The target is an AraC family transcriptional regulator from a Chitinophagaceae bacterium, possibly just one domain of it: MTIQEFKELDRTQQIMKFFSGVEVGKFEQDGILTECKQVDDFFVEYKIKITDYYQLGMECHSDTNLLAKYISPNQHIQSGNTGIR

The starting design is a 92-residue minibinder: SKLSKKERAEFVEEVSEEIANKAKYLSEKTVEEILERLKDAKDKEDVFEVFEEIKKKVEEEDGDEEVIEELERILVAALRIFDRIKAKNKNQ

Backbone model:
Amino acid sequence: MTIQEFKELDRTQQIMKFFSGVEVGKFEQDGILTECKQVDDFFVEYKIKITDYYQLGMECHSDTNLLAKYISPNQHIQSGNTGIR
Amino acid sequence: SKLSKKERAEFVEEVSEEIANKAKYLSEKTVEEILERLKDAKDKEDVFEVFEEIKKKVEEEDGDEEVIEELERILVAALRIFDRIKAKNKNQ
Repeated sequence: MTIQEFKELDRTQQIMKFFSGVEVGKFEQDGILTECKQVDDFFVEYKIKITDYYQLGMECHSDTNLLAKYISPNQHIQSGNTGIR
Repeated sequence: SKLSKKERAEFVEEVSEEIANKAKYLSEKTVEEILERLKDAKDKEDVFEVFEEIKKKVEEEDGDEEVIEELERILVAALRIFDRIKAKNKNQ
């Protein structure tokens, strides 16, 4: 599916599609969990409050420049689809 | 991937605790229906169907946005619990 088709889903369907995606990475800062997953040919970032999962939003990206923030400075980075932690 | 029978029992218990600790707007009857139906959920699509059907029912009855938003948050929590249970039991 395309980014435009994803944006046309209702939020419950977007959540299901996101959780069926391939994990790229995640980080937690200031009580906010940000997860990035690959959905088809694009990436979705999902932000929630970790205490009650209050939804802060979803953002779609076709650009890989945003993936750099998911690369840990620790040396356990693997190449390929499973190499980013 | 699918939950085993033991994993489904663990899943339902953890979702029950999340609802008990965090839910403010769901009726006791709605909570009981969610948990009963989750006992038979084997994969993420089954979990999604439970929440989608409950959401539809809530929309037909009174359409309260606070209840719908809470259902969505609980769905997110359930899907994260699902993934954690599968990761924990995965042979690493």

The site on the target includes a helical stretch (R11, T12, Q13, I15, M16, F19 and S20), with D10 in the loop just before it. Strands contribute E23, K26, L33, E35, K37, Y46 and I48, and another loop runs through T51, D52, Y53, Y54 and Q55. The binder meets this surface mostly with helices 3 and 4, while helix 1 reaches the loop around T51.

Structures and outcomes here are computed rather than measured, with each effect read from how a prediction model scores one interface against another. Every trial mutates the working design, the best binder so far, which at first is the starting design.

Trial 1 makes E52L/E72D. The binder's E52, in helix 3, sits near the like-charged target D10, while E72, in helix 4, lies against target R11 and I15 and hydrogen-bonds to T12 and Q55. The pair comes out behind in the prediction. L52 finds no lasting partner, and D72 keeps target T12 and I15 but loses R11 and Q55. Aspartate, a carbon shorter, may lack the reach.

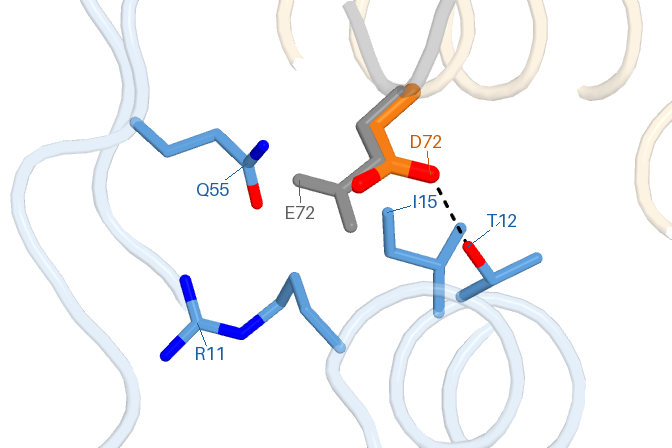
E72D beside target R11, T12, I15 and Q55, with the old side chain gray, the new one orange and the target's residues blue. Throughout, dashed lines are the polar contacts of just the one model drawn; the text counts only contacts that most of the models share.

Trial 2 tests K55F/E72L. Besides changing E72, it replaces a helix 3 lysine that forms a salt bridge with target D10 and a hydrogen bond to T12. The result is far inferior by the score. F55 makes no stable contact, and L72 only grazes the glutamate's former partners. Neither side chain can hydrogen-bond, which probably suits this polar end of the target helix poorly.

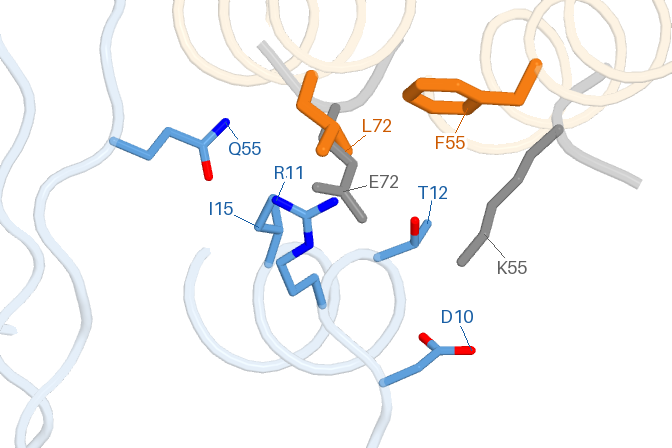
E72L and K55F with target D10, R11, T12, I15 and Q55.

Trial 3, K55R/L75E, changes that lysine along with L75, a helix 4 residue resting on target I15. It is predicted to destabilize the complex greatly. Both new side chains merely brush target T12. Keeping the positive charge does not preserve the bridge to target D10, and a carboxylate is probably a poor neighbor for the nonpolar I15.

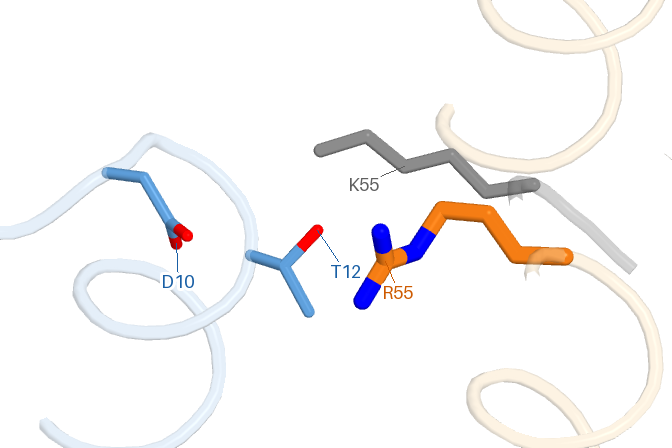
K55R with target D10 and T12.

Trial 4 introduces E18F/K42E. The binder's E18, in helix 1, skims target Y53, and K42 sits in a loop with no regular partner. This version comes out far ahead in the prediction and becomes the working design. F18 settles against target Y53, while E42 stays clear of the target. Ring-to-ring contact is the likely gain, though the charge reversal at 42 could contribute.

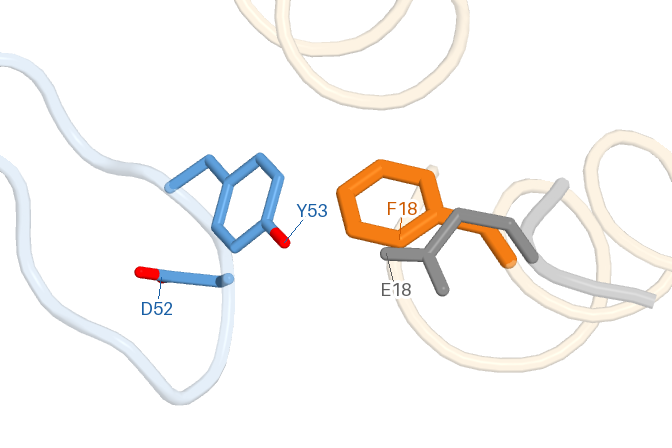
E18F with target D52 and Y53.

Trial 5 makes F48Y/E72V. The binder's F48, in helix 3, covers target T12, Q13 and M16, and E72 now touches target R11, I15 and Q55. By the score, the variant is inferior. Y48 keeps the same neighbors, but V72 retains only target R11, and the binder's K55 loses its salt bridge and hydrogen bond. The short, nonpolar valine seems the likelier cause.

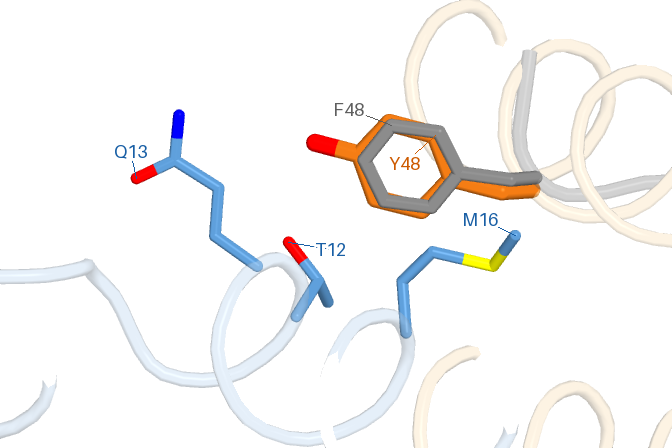
F48Y with target T12, Q13 and M16.

Trial 6 tests E45D/R73H. The binder's E45, in helix 3, just reaches target M16, while R73, in helix 4, lies along target Y53 and Y54 and hydrogen-bonds to the backbone of D52. The prediction puts this pair far behind. D45 remains marginal, and H73 keeps both tyrosines but bonds to the backbone of target Q55 instead. Arginine's reach and charge may suit this loop better, but the contacts hardly explain so large a drop.

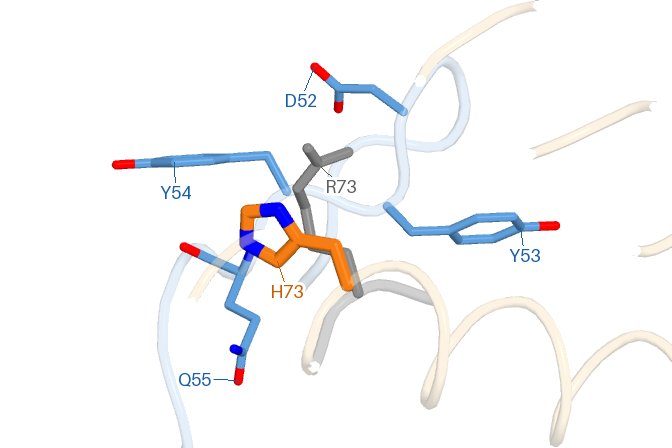
R73H with target D52, Y53, Y54 and Q55.

Trial 7 pairs E72K/R80L. Besides changing E72, it replaces a helix 4 arginine that lies against target F19 and Y53, hydrogen-bonds to Y53 and forms a salt bridge with E35, near the like-charged K26. A large destabilization is predicted. L80 touches target F19, L33 and Y53 but makes no polar bonds. K72 nearly leaves the surface, perhaps repelled by target R11.

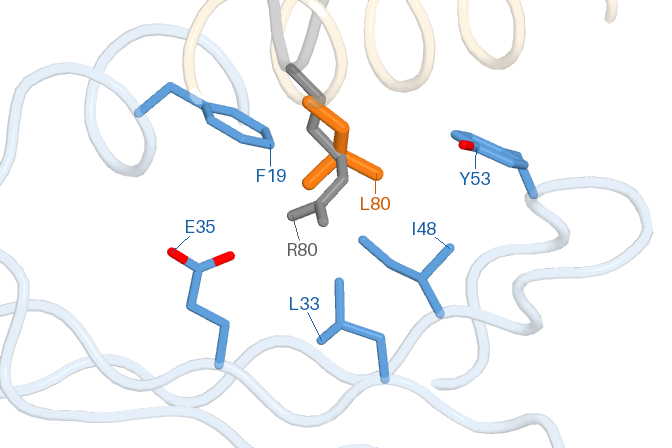
R80L with target F19, L33, E35, I48 and Y53.

Trial 8, F18D/E52A, replaces the binder's ring against target Y53 and its glutamate near target D10. It proves far inferior by the score. D18 scarcely reaches the tyrosine, and A52 has no consistent contact. As with the original glutamate, an acid at 18 engages target Y53 poorly, which supports the idea that the ring matters.

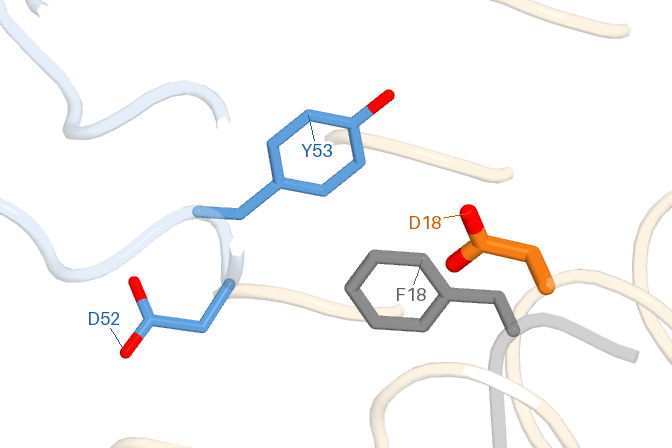
F18D with target D52 and Y53.

Trial 9 makes E45R/R80N, changing the binder's light contact with target M16 and its arginine bonded to target E35 and Y53. The variant lands far behind in the prediction. R45 is as peripheral as the glutamate was. N80 still meets target F19 and Y53 but forms neither polar bond, suggesting that a short, neutral amide cannot stand in for arginine.

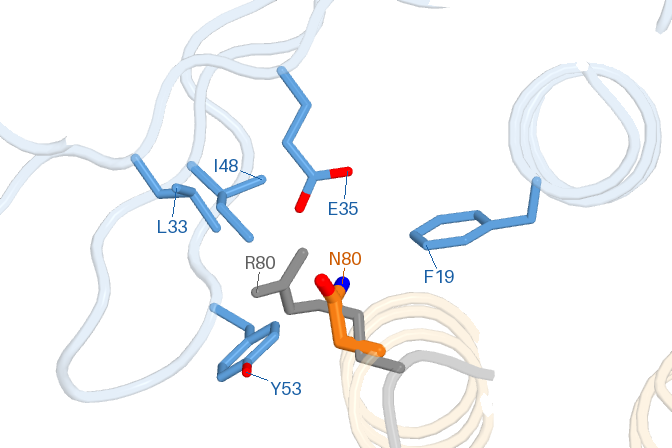
R80N with target F19, L33, E35, I48 and Y53.

Trial 10 tests E69A/E72K in helix 4. The binder's E69 has no fixed partner, while E72 contacts target R11, I15 and Q55. These mutations are predicted to destabilize the complex considerably. A69 is likewise unengaged, and K72 only skims target R11, T12 and Q55. Two acids removed and a positive charge added probably make this face a poor match for target R11.

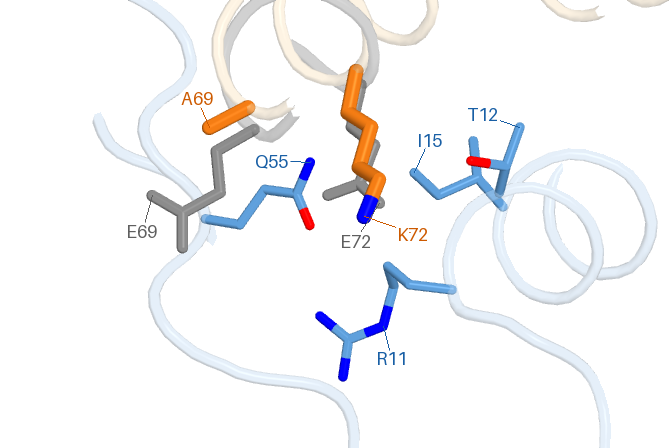
E72K and E69A with target R11, T12, I15 and Q55.

Trial 11 introduces E65P/E72L, changing the same E72 and a helix 4 glutamate with no persistent target contact. The score rates it far inferior. P65 stays off the target, and L72 lies against target R11, T12 and I15 without the hydrogen bond to Q55. Nonpolar contact alone may not suffice there, but proline could also disturb the helix.

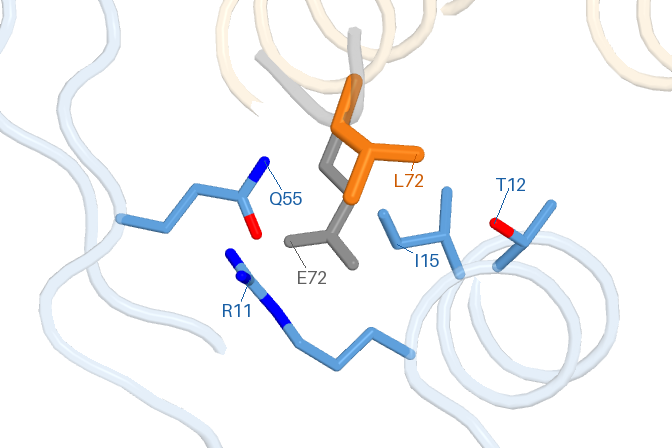
E72L with target R11, T12, I15 and Q55.

Trial 12 is K55Q/L75Y, replacing the binder's link to target D10 and T12 and its leucine on target I15. It comes out well behind in the prediction. The new glutamine keeps the hydrogen bond to target T12 but cannot form a salt bridge. Y75 touches target T12 and I15 and bonds to the T12 backbone, yet the binder's E72 loses target R11 and I15, perhaps crowded out by the ring.

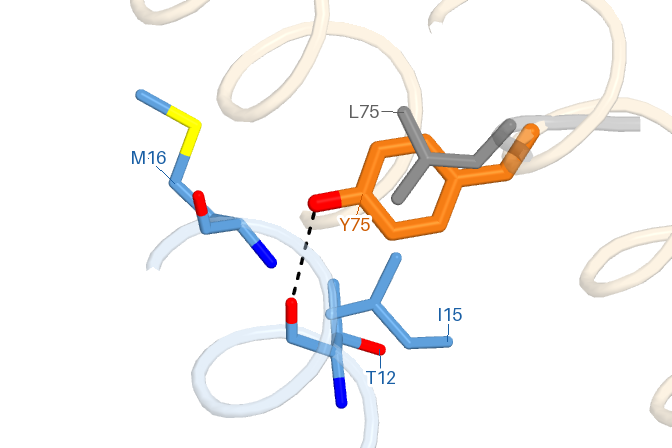
L75Y with target T12, I15 and M16.

Trial 13 makes F18W/A77D. The binder's F18 and A77, the latter in helix 4, both rest against target Y53. The pair is far inferior by the score. The model cannot place the binder with confidence, so no new contacts can be read. A charge in alanine's small space or an oversized ring at 18 could each be responsible.

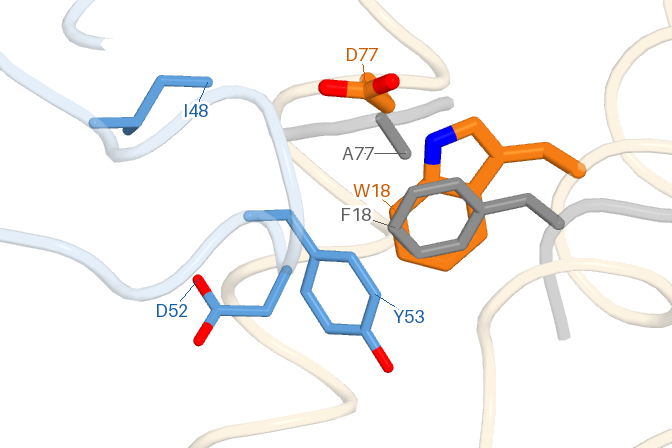
F18W and A77D with target I48, D52 and Y53.

Trial 14 tests E52L/K86M. The binder's E52 sits near target D10, and K86, in helix 4, has no regular partner. The change is predicted to stabilize the complex, and both mutations join the working design. L52 now meets target M16, M86 stays unengaged, and the binder's E72 gains hydrogen bonds to the side chain and backbone of target T12. Trading repulsion for nonpolar contact plausibly helps. E52L also appeared in trial 1, so that loss may reflect E72D or the different background.

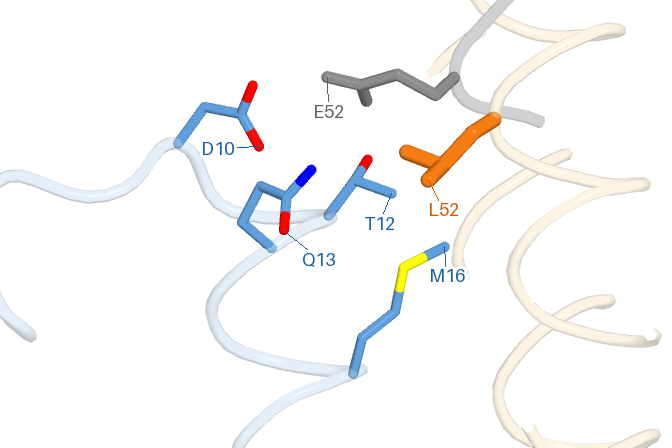
E52L with target D10, T12, Q13 and M16.

Trial 15 pairs E72L/D83R. The binder's E72 now lies against target R11, T12 and I15 and bonds to T12 and Q55, while D83, in helix 4, forms a salt bridge with target K37. The prediction places the variant far behind. L72 keeps the packing but loses the hydrogen bonds. R83 pairs with target E35 but sits near the positive K26 and K37, so repulsion may add to the loss.

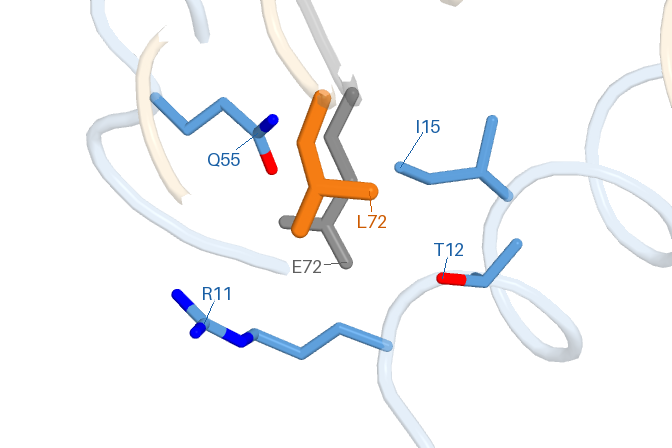
E72L with target R11, T12, I15 and Q55.

Trial 16, K55N/R80M, replaces the binder residues that bridge to target D10 and E35. It is predicted to destabilize the complex markedly. N55 keeps a hydrogen bond to target T12, and M80 spreads over target F19, L33, I48 and Y53. Both salt bridges are gone, and the broader nonpolar contact apparently does not compensate.

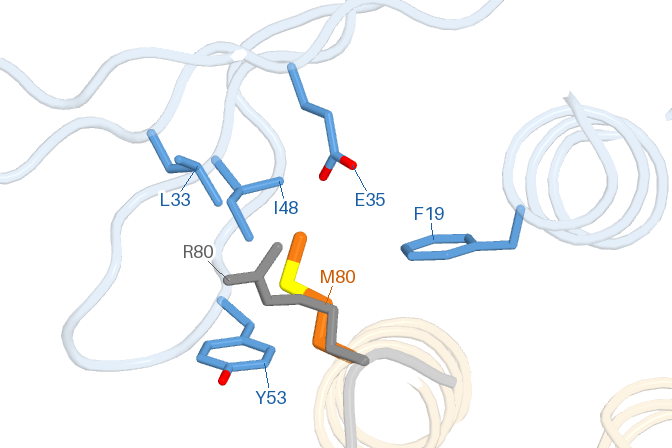
R80M with target F19, L33, E35, I48 and Y53.

Trial 17 makes R80K/R84I in helix 4. The binder's R80 bonds to target E35 and Y53, whereas R84 has no lasting contact. The outcome is inferior by the score. K80 keeps the salt bridge and the packing but loses the hydrogen bond to target Y53, and the binder's I84 finds no steady partner. The binder's D83 also loses its bridge to target K37. Charge alone may not be enough at 80.

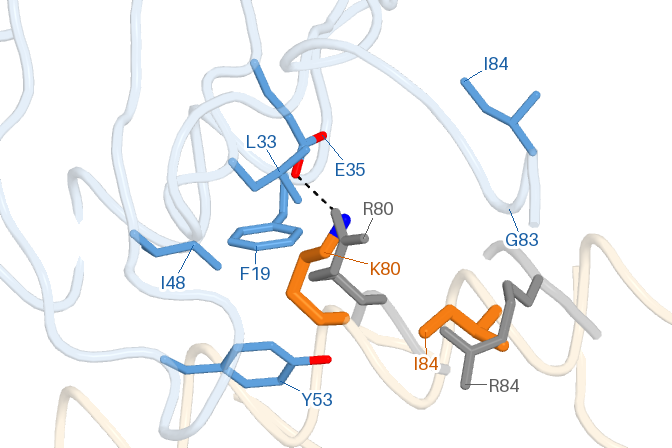
R80K and R84I with target F19, L33, E35, I48, Y53, G83 and I84.

Trial 18 tests L79M/D83E in helix 4. The binder's L79 rests on target F19, and D83 pairs with target K37. This pair comes out ahead in the prediction and is carried into the working design. M79 stays on target F19, and E83 keeps the salt bridge while also reaching that ring, despite lying near the acidic target E23 and E35. The longer side chains may cover the ring better, though neither mutation can be credited alone.

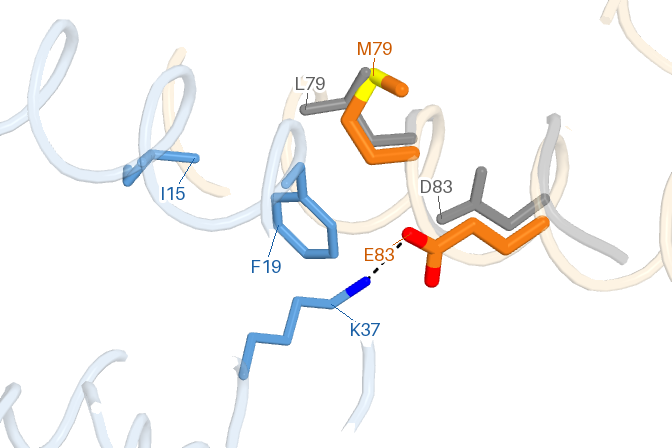
D83E and L79M with target I15, F19 and K37.

Trial 19 introduces E72Q/R80V. The binder's E72 now has a salt bridge with target R11 as well as hydrogen bonds to T12, and R80 bonds to target E35 and Y53 while touching F19 and L33. The prediction is that the complex is destabilized. Q72 keeps a hydrogen bond to target T12, and V80 keeps the nonpolar contacts, but both salt bridges vanish, a likely cause. The contacts do not explain why this loss is smaller than most others involving position 80.

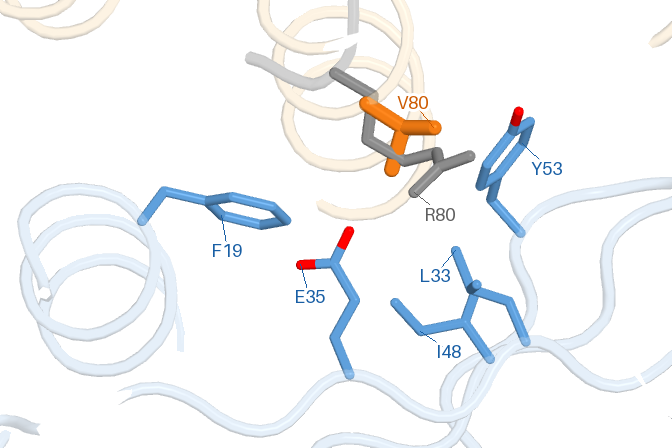
R80V with target F19, L33, E35, I48 and Y53.

The best design overall comes from trial 18 and carries E18F/K42E/E52L/L79M/D83E/K86M. It is far superior to the start by the score, and its interface is predicted with confidence: SKLSKKERAEFVEEVSEFIANKAKYLSEKTVEEILERLKDAEDKEDVFEVFLEIKKKVEEEDGDEEVIEELERILVAAMRIFERIMAKNKNQ

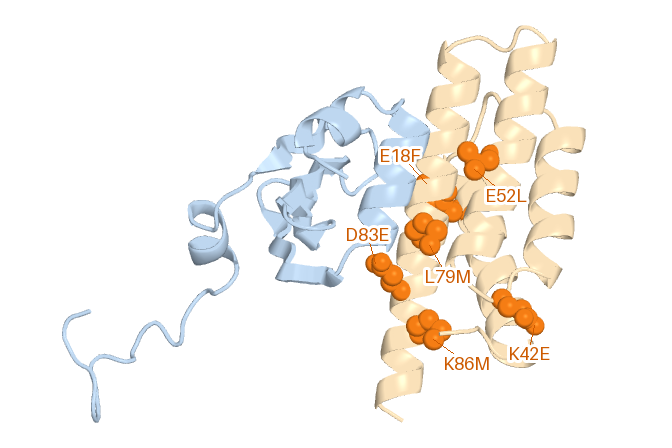
The whole final complex, with the target pale blue, the binder pale orange and the side chains that differ from the start as orange spheres.

The predictions favor a binder that covers this target's exposed nonpolar and aromatic side chains. Binder F48 and L52 meet target M16, binder L75 and V76 cover target I15, and binder V76, M79 and the stem of E83 surround target F19. Target Y53 is met by phenylalanine at binder position 18, alanine at 77 and arginines at 73 and 80.

Around that center, the predictions favor long side chains with matching charge. These are lysine at binder position 55 for target D10 and T12, glutamate at 72 for target R11 and T12, arginine at 80 for target E35 and Y53, and glutamate at 83 for target K37. In the final model, binder E65 and E69 also pair with target R11.

Every variant that replaces binder K55, E72 or R80 is predicted to fare worse, even when the charge is kept, so those residues are best retained. The predictions also argue against acids at binder positions 18, 75 and 77, tyrosine at 75, histidine at 73, and positive charge facing target R11 or K37. Because mutations always come in pairs here, the patterns that recur across trials deserve more trust than any single substitution.